Scientist: The surface this nanobody covers on gluconokinase from Oceanospirillaceae spans several helices, a stretch of strand and the neighbouring loops, mixing charged and hydrophobic side chains. Numbering is sequential along each chain.

The target is: MNLVIMGVCGCGKSTVGERLATALNADFIEGDSFHPLENVQRMSAGTPLTDADRAPWLSRLAQELATANAAGRSKVLSCSALKRRYREQLAASGPVTFVYLQGTRDEIERRMALRQNHFMVASMVASQFEALEEPAPDEPCIRVSILQTVDQIVDQVLKALETT

The starting binder is: EVQLVESGGGLVQPGGSLRLSCAASGFTVSNSVMGWFRQAPGQEREFVAAINGYTGETDYSDSAEGRFTISRDNAKNTVYLQMNSLKPEDTGVYFCARLHLTFSGLYVDVWGQGTQVTVSS

Predicted starting complex, target first:
Amino acid sequence: MNLVIMGVCGCGKSTVGERLATALNADFIEGDSFHPLENVQRMSAGTPLTDADRAPWLSRLAQELATANAAGRSKVLSCSALKRRYREQLAASGPVTFVYLQGTRDEIERRMALRQNHFMVASMVASQFEALEEPAPDEPCIRVSILQTVDQIVDQVLKALETT
Amino acid sequence: EVQLVESGGGLVQPGGSLRLSCAASGFTVSNSVMGWFRQAPGQEREFVAAINGYTGETDYSDSAEGRFTISRDNAKNTVYLQMNSLKPEDTGVYFCARLHLTFSGLYVDVWGQGTQVTVSS
Repeated sequence: MNLVIMGVCGCGKSTVGERLATALNADFIEGDSFHPLENVQRMSAGTPLTDADRAPWLSRLAQELATANAAGRSKVLSCSALKRRYREQLAASGPVTFVYLQGTRDEIERRMALRQNHFMVASMVASQFEALEEPAPDEPCIRVSILQTVDQIVDQVLKALETT
Repeated sequence: EVQLVESGGGLVQPGGSLRLSCAASGFTVSNSVMGWFRQAPGQEREFVAAINGYTGETDYSDSAEGRFTISRDNAKNTVYLQMNSLKPEDTGVYFCARLHLTFSGLYVDVWGQGTQVTVSS
């Protein structure tokens, strides 16, 4: 069983993903760990990753999911997956369930402000919501509100997985 | 809960060395991109070094390259910063961080409390 925990920055993808992986006895993969690292200094100065990096990045993540399917292993992947075509590329690897951590822009901005993050965080929220194509009703997706606690989110996802 | 705890700061003379440690809990360093940042009084936090805990790839600021080495010990869930040839301009609070590299920019979702490094004669 493979899960992709999706949503905008600051919605809690890594925290929820790590908890779900533990509960499912699955490996957790941080999708952002597959970006080329040589650009961190430039990114800390405000330069985002390029579109040229996106396709090979998604291909690598899809390969990680495909490897898990072939081995009969479970993985939980944290990946923003903001556009439908990105989700379709990940799902081409085999059976995948998306978990969408849904929150309003105001709630995400509030959480980011509380973290005292001194880097480019505020401009990132606007860009993420502009890019977001929320999962359509025809997409295989468990939708959960970030207004719940992490424990409540995890319990809701686990219950939804049992009825599927 | 996710936490980062730095240690190893202190007072050192110019040219000296220090090794900082960052113990992580609530997540696995081997699945994360980890970094060190520093902040002098009245300044913004600045990037020092990063390591991909999964691949072992590293990146350094211009001021750190050649003098500082970031490393990790996945068995101890710990990240290190070896600082050599320290200069007075290296003085500041050093923070460990968990990083996210996104197409919208760099994002830090966990900071440590920081450890003070003072380079003075």

Colleague: The structures and binding effects here are all computed, so however plausible they seem, none is a measurement.

Scientist: What does the first step, Val33Asp+Phe103Lys, do to the binder?

Colleague: It scores far below the start and is dropped. Binder Val33 lies against target Ser33 and Leu37, while Phe103 nestles among target residues including His35, Leu49 and Trp57. The variant cannot be placed reliably, but burying charges at these hydrophobic contacts is probably costly.

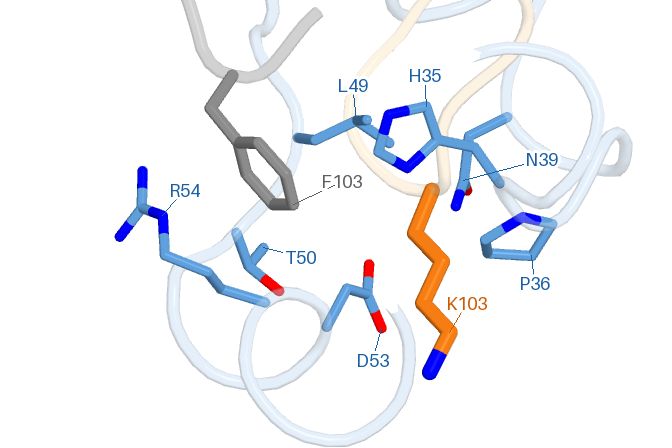
Phe103Lys, laid onto the earlier pose near target His35, Leu49 and Arg54, with the old side chain gray, the new one orange and target residues blue. The close-ups each come from a single predicted structure, whose polar contacts are dashed; the text follows the consensus of the predictions, so the two can differ.

Scientist: And Ser32Tyr+Val108Ile?

Colleague: That scores far above the start and becomes the running best. In CDR1, Ser32 only grazes target Ser33, whereas tyrosine reaches target Ser14, Glu18, Phe28 and Glu30 and hydrogen-bonds to Glu18. In CDR3, Ile108 trades a backbone bond to target Asn117 for contact with Phe119. Both larger side chains plausibly help by burying more surface.

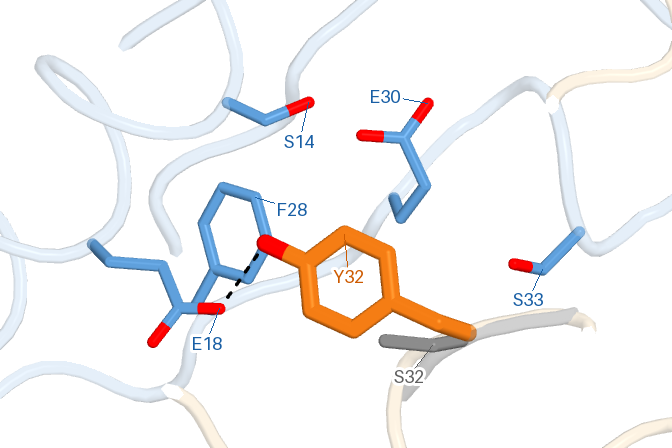
Ser32Tyr with target Ser14, Glu18, Phe28 and Glu30.

Scientist: What about Tyr32Ser+Phe103Leu?

Colleague: It scores far below the running best. Serine gives up the tyrosine's contacts, and binder Leu103 keeps much of the phenylalanine's site but misses target Thr50 and Asp53. Either loss could matter.

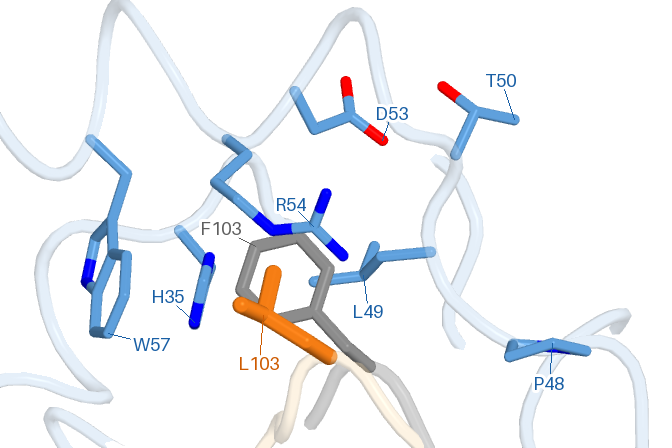
Phe103Leu among target His35, Leu49, Thr50, Asp53 and Trp57.

Scientist: How does Tyr32Leu+Thr102Val+Tyr107Thr fare?

Colleague: Far below the running best, with no dependable placement. Leucine lacks the hydroxyl that bonds to target Glu18, and threonine is probably too short to replace binder Tyr107 against target Cys9, Met112 and Met124. Binder Thr102 has only faint contacts to lose.

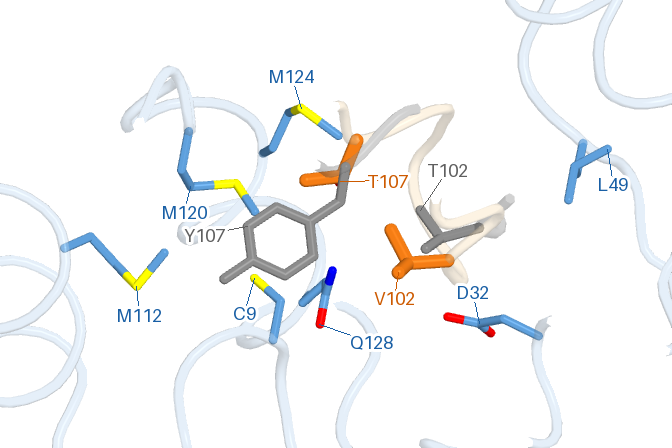
Tyr107Thr and Thr102Val near target Cys9, Met112 and Met124.

Scientist: Asn31Arg+Arg98Asn+Ile108Tyr?

Colleague: This step scores below the running best. Binder Arg31 gains a salt bridge to target Glu18, and Asn98 makes no lasting contact. Binder Tyr108 leaves target Phe119 for Gln116, while Tyr32 loses target Phe28. The lost aromatic contacts may outweigh the new charge pair.

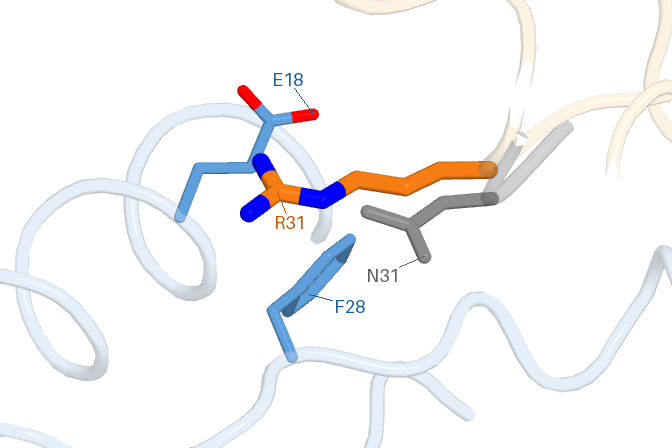
Asn31Arg beside target Glu18 and Phe28.

Scientist: What happens with Ser30Arg+Tyr32Ser+Val33Ile?

Colleague: The design scores far below the running best. Binder Ile33 adds target Val40, and Arg30 finds no stable partner. Ser32 again leaves the patch around target Glu18 uncovered, which seems the likeliest cause.

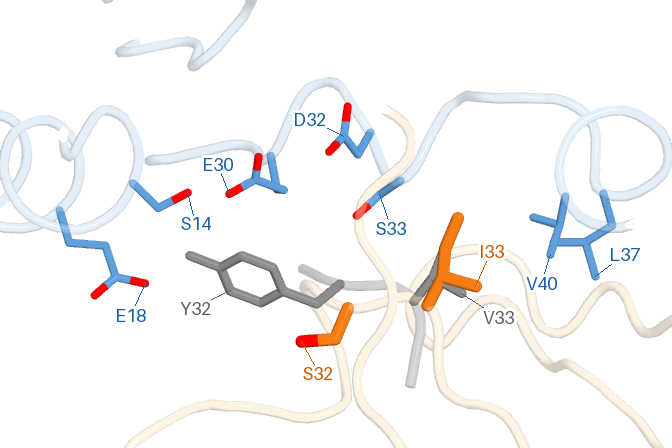
Tyr32Ser and Val33Ile with target Glu18, Ser33, Leu37 and Val40.

Scientist: And Ser30Arg+Tyr32Ser+Ile108Val?

Colleague: Also far below. It undoes both mutations carried so far, presumably sacrificing their contacts, though the modelled arrangement is too uncertain to show that.

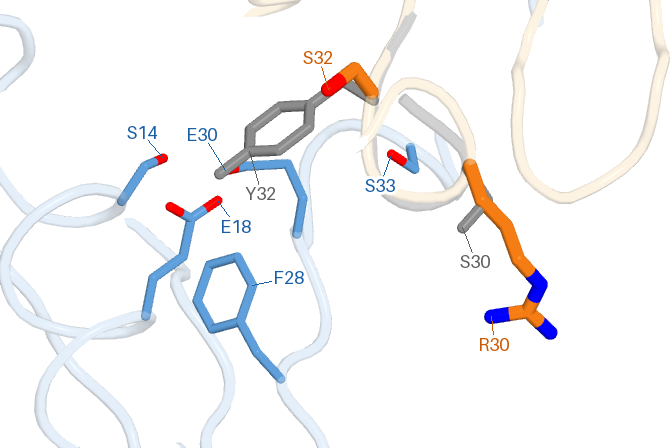
Tyr32Ser and Ser30Arg with target Ser14, Glu18 and Phe28.

Scientist: What comes of Phe27Arg+Val33Gln+His100Lys?

Colleague: It scores far below the running best. Binder Arg27 forms a salt bridge with target Glu18, and Gln33 bonds to the target backbone at Ser33 and His35. But binder His100 rests against target Glu30 and hydrogen-bonds to Asp32, and lysine exchanges both for a bond to target Ser14. New polar bonds may not repay that loss, since polar groups must shed water to make them.

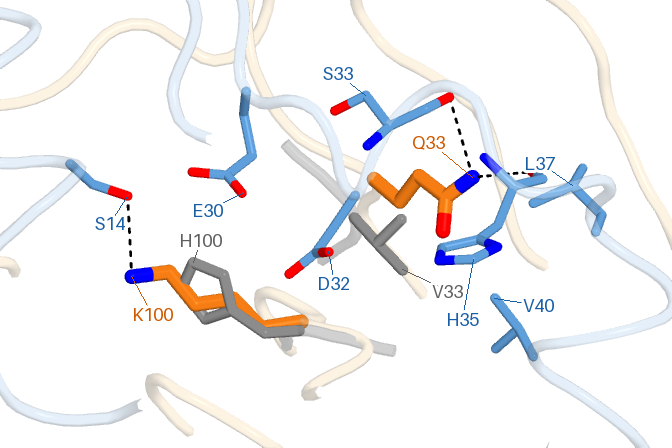
Val33Gln and His100Lys near target Ser14, Asp32, Ser33 and His35.

Scientist: Asp59Asn+Tyr107Trp?

Colleague: That scores about level, so the running best stays. Binder Asn59 loses a bond to the backbone of target Gln41 and touches Glu38. Trp107 keeps target Cys9, Gly10 and Met112, swaps Met124 for Met120 and loses the bond to Arg115. This site appears to tolerate a different aromatic ring.

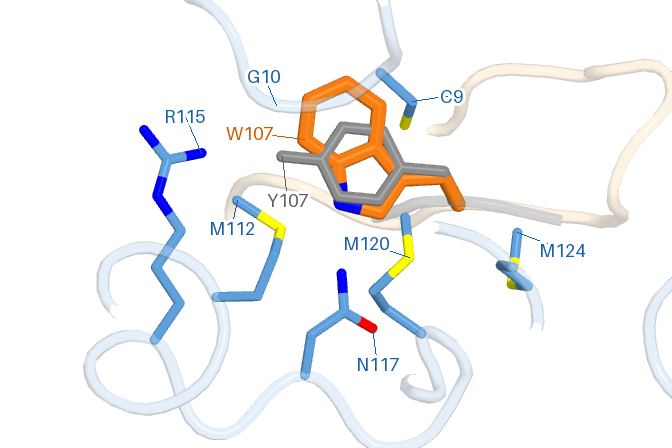
Tyr107Trp among target Cys9, Met112, Arg115 and Met120.

Scientist: How about Phe27Arg+Asn31Tyr+His100Asn?

Colleague: The variant scores far below the running best. Binder Arg27 has no steady partner here, and Tyr31 keeps the asparagine's contacts. Asn100 still touches target Asp32, but without the hydrogen bond or the Glu30 contact. Both steps that replace binder His100 also carry Phe27Arg, so their effects cannot be separated.

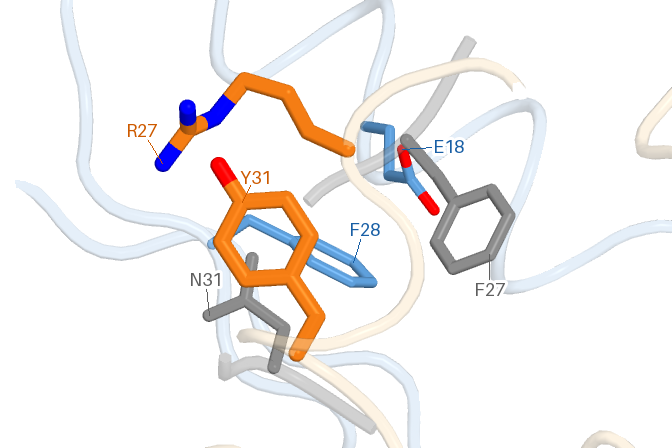
Asn31Tyr and Phe27Arg with target Glu18 and Phe28.

Scientist: And Asn31Tyr+Leu99Ile+Tyr107Phe?

Colleague: It scores above the running best and replaces it. Binder Tyr31 keeps target Phe28 and adds Glu18, to which binder Thr28 now hydrogen-bonds. Ile99, like the leucine, only brushes target Val40. Phe107 loses the bond to target Arg115 but stays against Cys9, Gly10 and Met112, suggesting that the ring matters more than the hydroxyl among these sulfur-containing and nonpolar neighbours. No single mutation can take the credit.

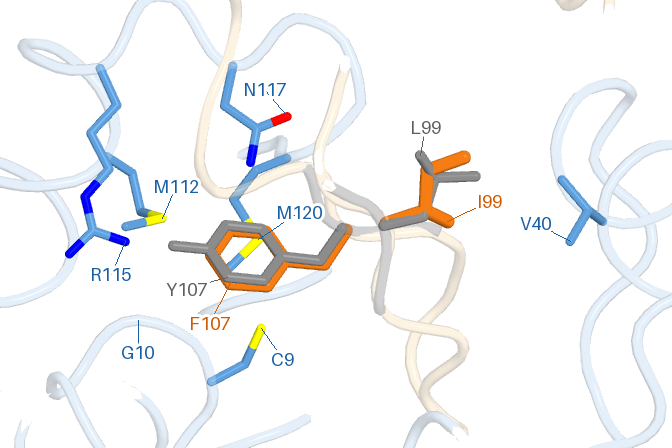
Tyr107Phe and Leu99Ile with target Cys9, Val40, Met112 and Arg115.

Scientist: What does Ser30Arg+Tyr54Ala+Arg98Asn do?

Colleague: This scores above the running best and is carried forward. None of the new side chains holds a target contact, and of the old ones only Arg98 skims the surface, so direct contacts don't explain it. The effect may be indirect: binder Phe107 and Asp109 now engage target Arg115, and the backbone of binder Val33 bonds to target Ser33.

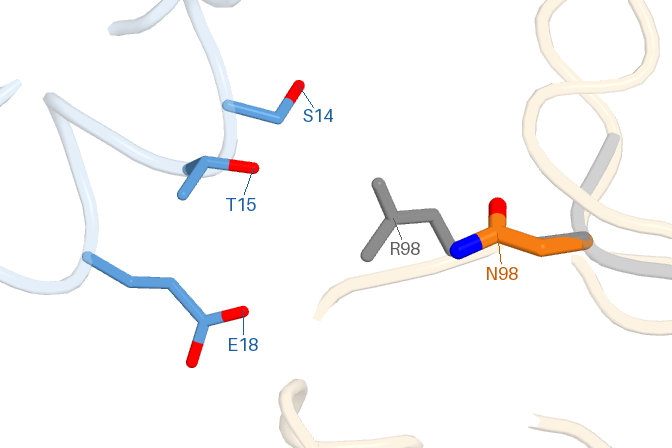
Arg98Asn near target Ser14, Thr15 and Glu18.

Scientist: Tyr32Asn+Asp59Thr+Ile99Val?

Colleague: It scores far below the new running best. Binder Asn32 holds none of the tyrosine's contacts, Thr28 loses its bonds to target Glu18, and the shorter Val99 hardly reaches target Val40. A new bond from binder Thr59 to target Gln41 apparently cannot compensate.

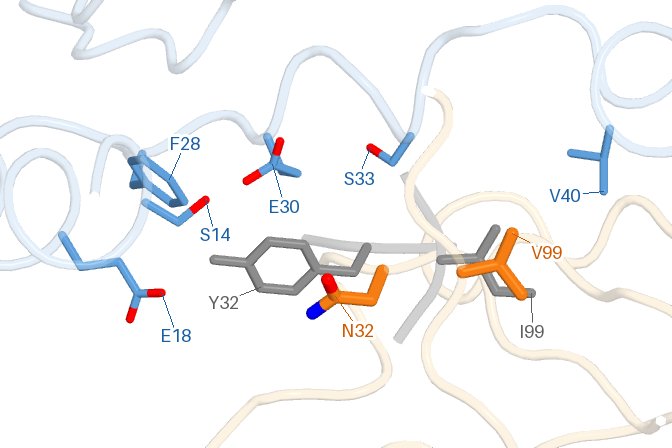
Tyr32Asn and Ile99Val with target Glu18, Phe28 and Val40.

Scientist: What about Tyr31Asn+Tyr32Ser+Phe107Tyr?

Colleague: Again the design scores far below. Binder Tyr107 regains its bond to target Arg115, but removing both CDR1 rings strips their contacts with target Glu18 and Phe28. Since earlier running bests carry Tyr107, CDR1 is the likelier source of the drop.

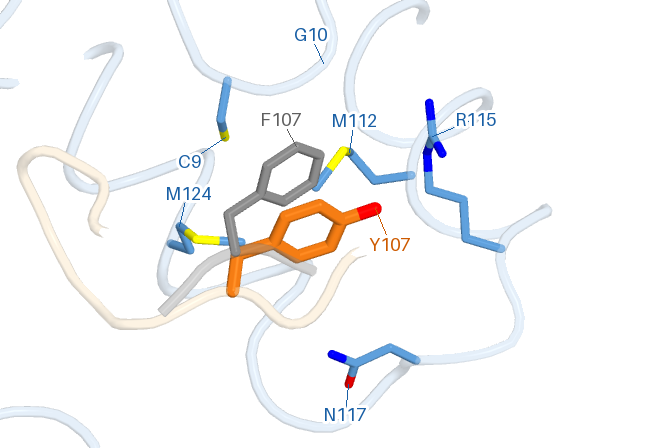
Phe107Tyr among target Cys9, Met112, Arg115 and Met124.

Scientist: And Phe27Thr+Leu101Ile+Ser104Arg?

Colleague: That one scores below the running best. Binder Thr27 gains a bond to target Glu18, while Ile101 trades target Asn39 and Met43 for Leu49. Arg104 loses the serine's bond to target Gln128 and brings a positive charge near target Arg54, so repulsion may contribute.

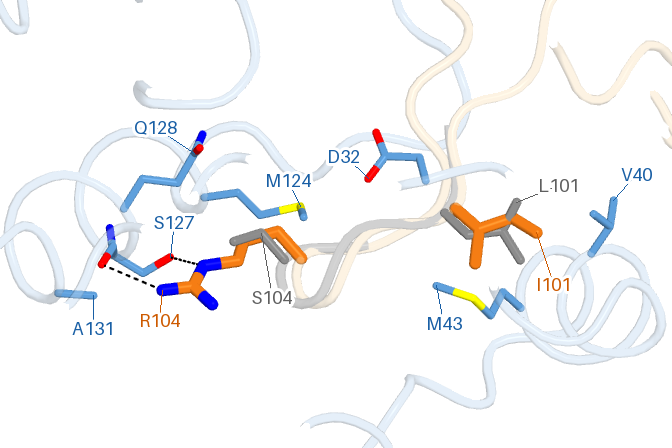
Leu101Ile and Ser104Arg with target Val40, Met43, Ser127 and Gln128.

Scientist: How does Tyr31Lys+Thr102Phe fare?

Colleague: It scores far below the running best. Binder Lys31 forms a salt bridge with target Glu18 but gives up Phe28 and the bond to Ser33, and binder Thr28 loses its bonds too. Phe102 presses against target Cys9 and Gln128, where threonine sits loosely. The missing ring, the added bulk or both could be responsible.

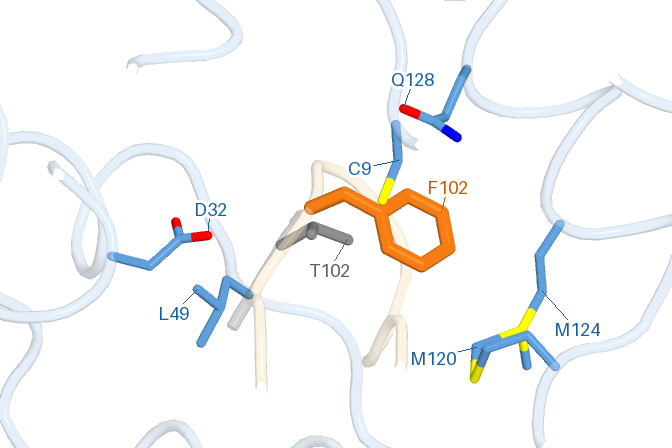
Thr102Phe near target Cys9, Met124 and Gln128.

Scientist: Which design is best overall?

Colleague: The one carrying Ser30Arg+Asn31Tyr+Ser32Tyr+Tyr54Ala+Arg98Asn+Leu99Ile+Tyr107Phe+Val108Ile. It scores far above the start, and its interface is predicted with confidence.

Its sequence is: EVQLVESGGGLVQPGGSLRLSCAASGFTVRYYVMGWFRQAPGQEREFVAAINGATGETDYSDSAEGRFTISRDNAKNTVYLQMNSLKPEDTGVYFCANIHLTFSGLFIDVWGQGTQVTVSS

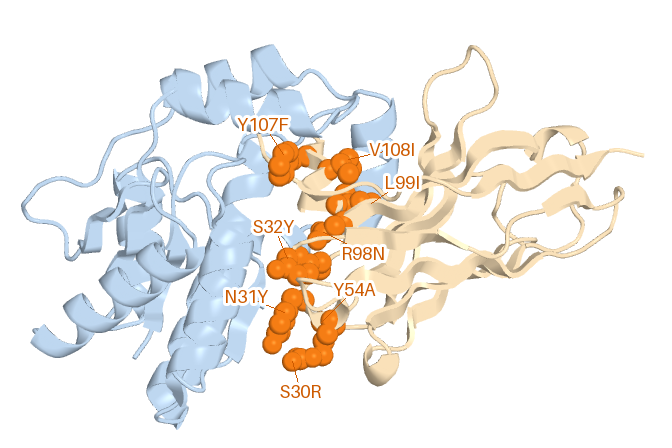
The whole final complex, with the target pale blue, the binder pale orange and side chains that differ from the start as orange spheres.

Scientist: So what does this target want from a binder?

Colleague: The predictions favor tyrosines at binder positions 31 and 32, covering target Glu18 and Phe28, with binder Thr28 adding hydrogen bonds. The case is strongest for Tyr32: every step replacing it scores far below, although always alongside other mutations.

In CDR3, they favor keeping His100 against target Asp32, Leu101 against target Val40 and Met43, and Phe103 by target His35 and Trp57. A small polar residue suits binder position 104, an aromatic ring suits 107 beside the target's methionines, and isoleucine suits 108 by target Phe119.

They disfavor designs that put charges at binder positions 33 and 103, shrink the contacting rings or place arginine near target Arg54. A new salt bridge to target Glu18 is not enough, either: each variant that gains one loses other contacts and scores below the running best.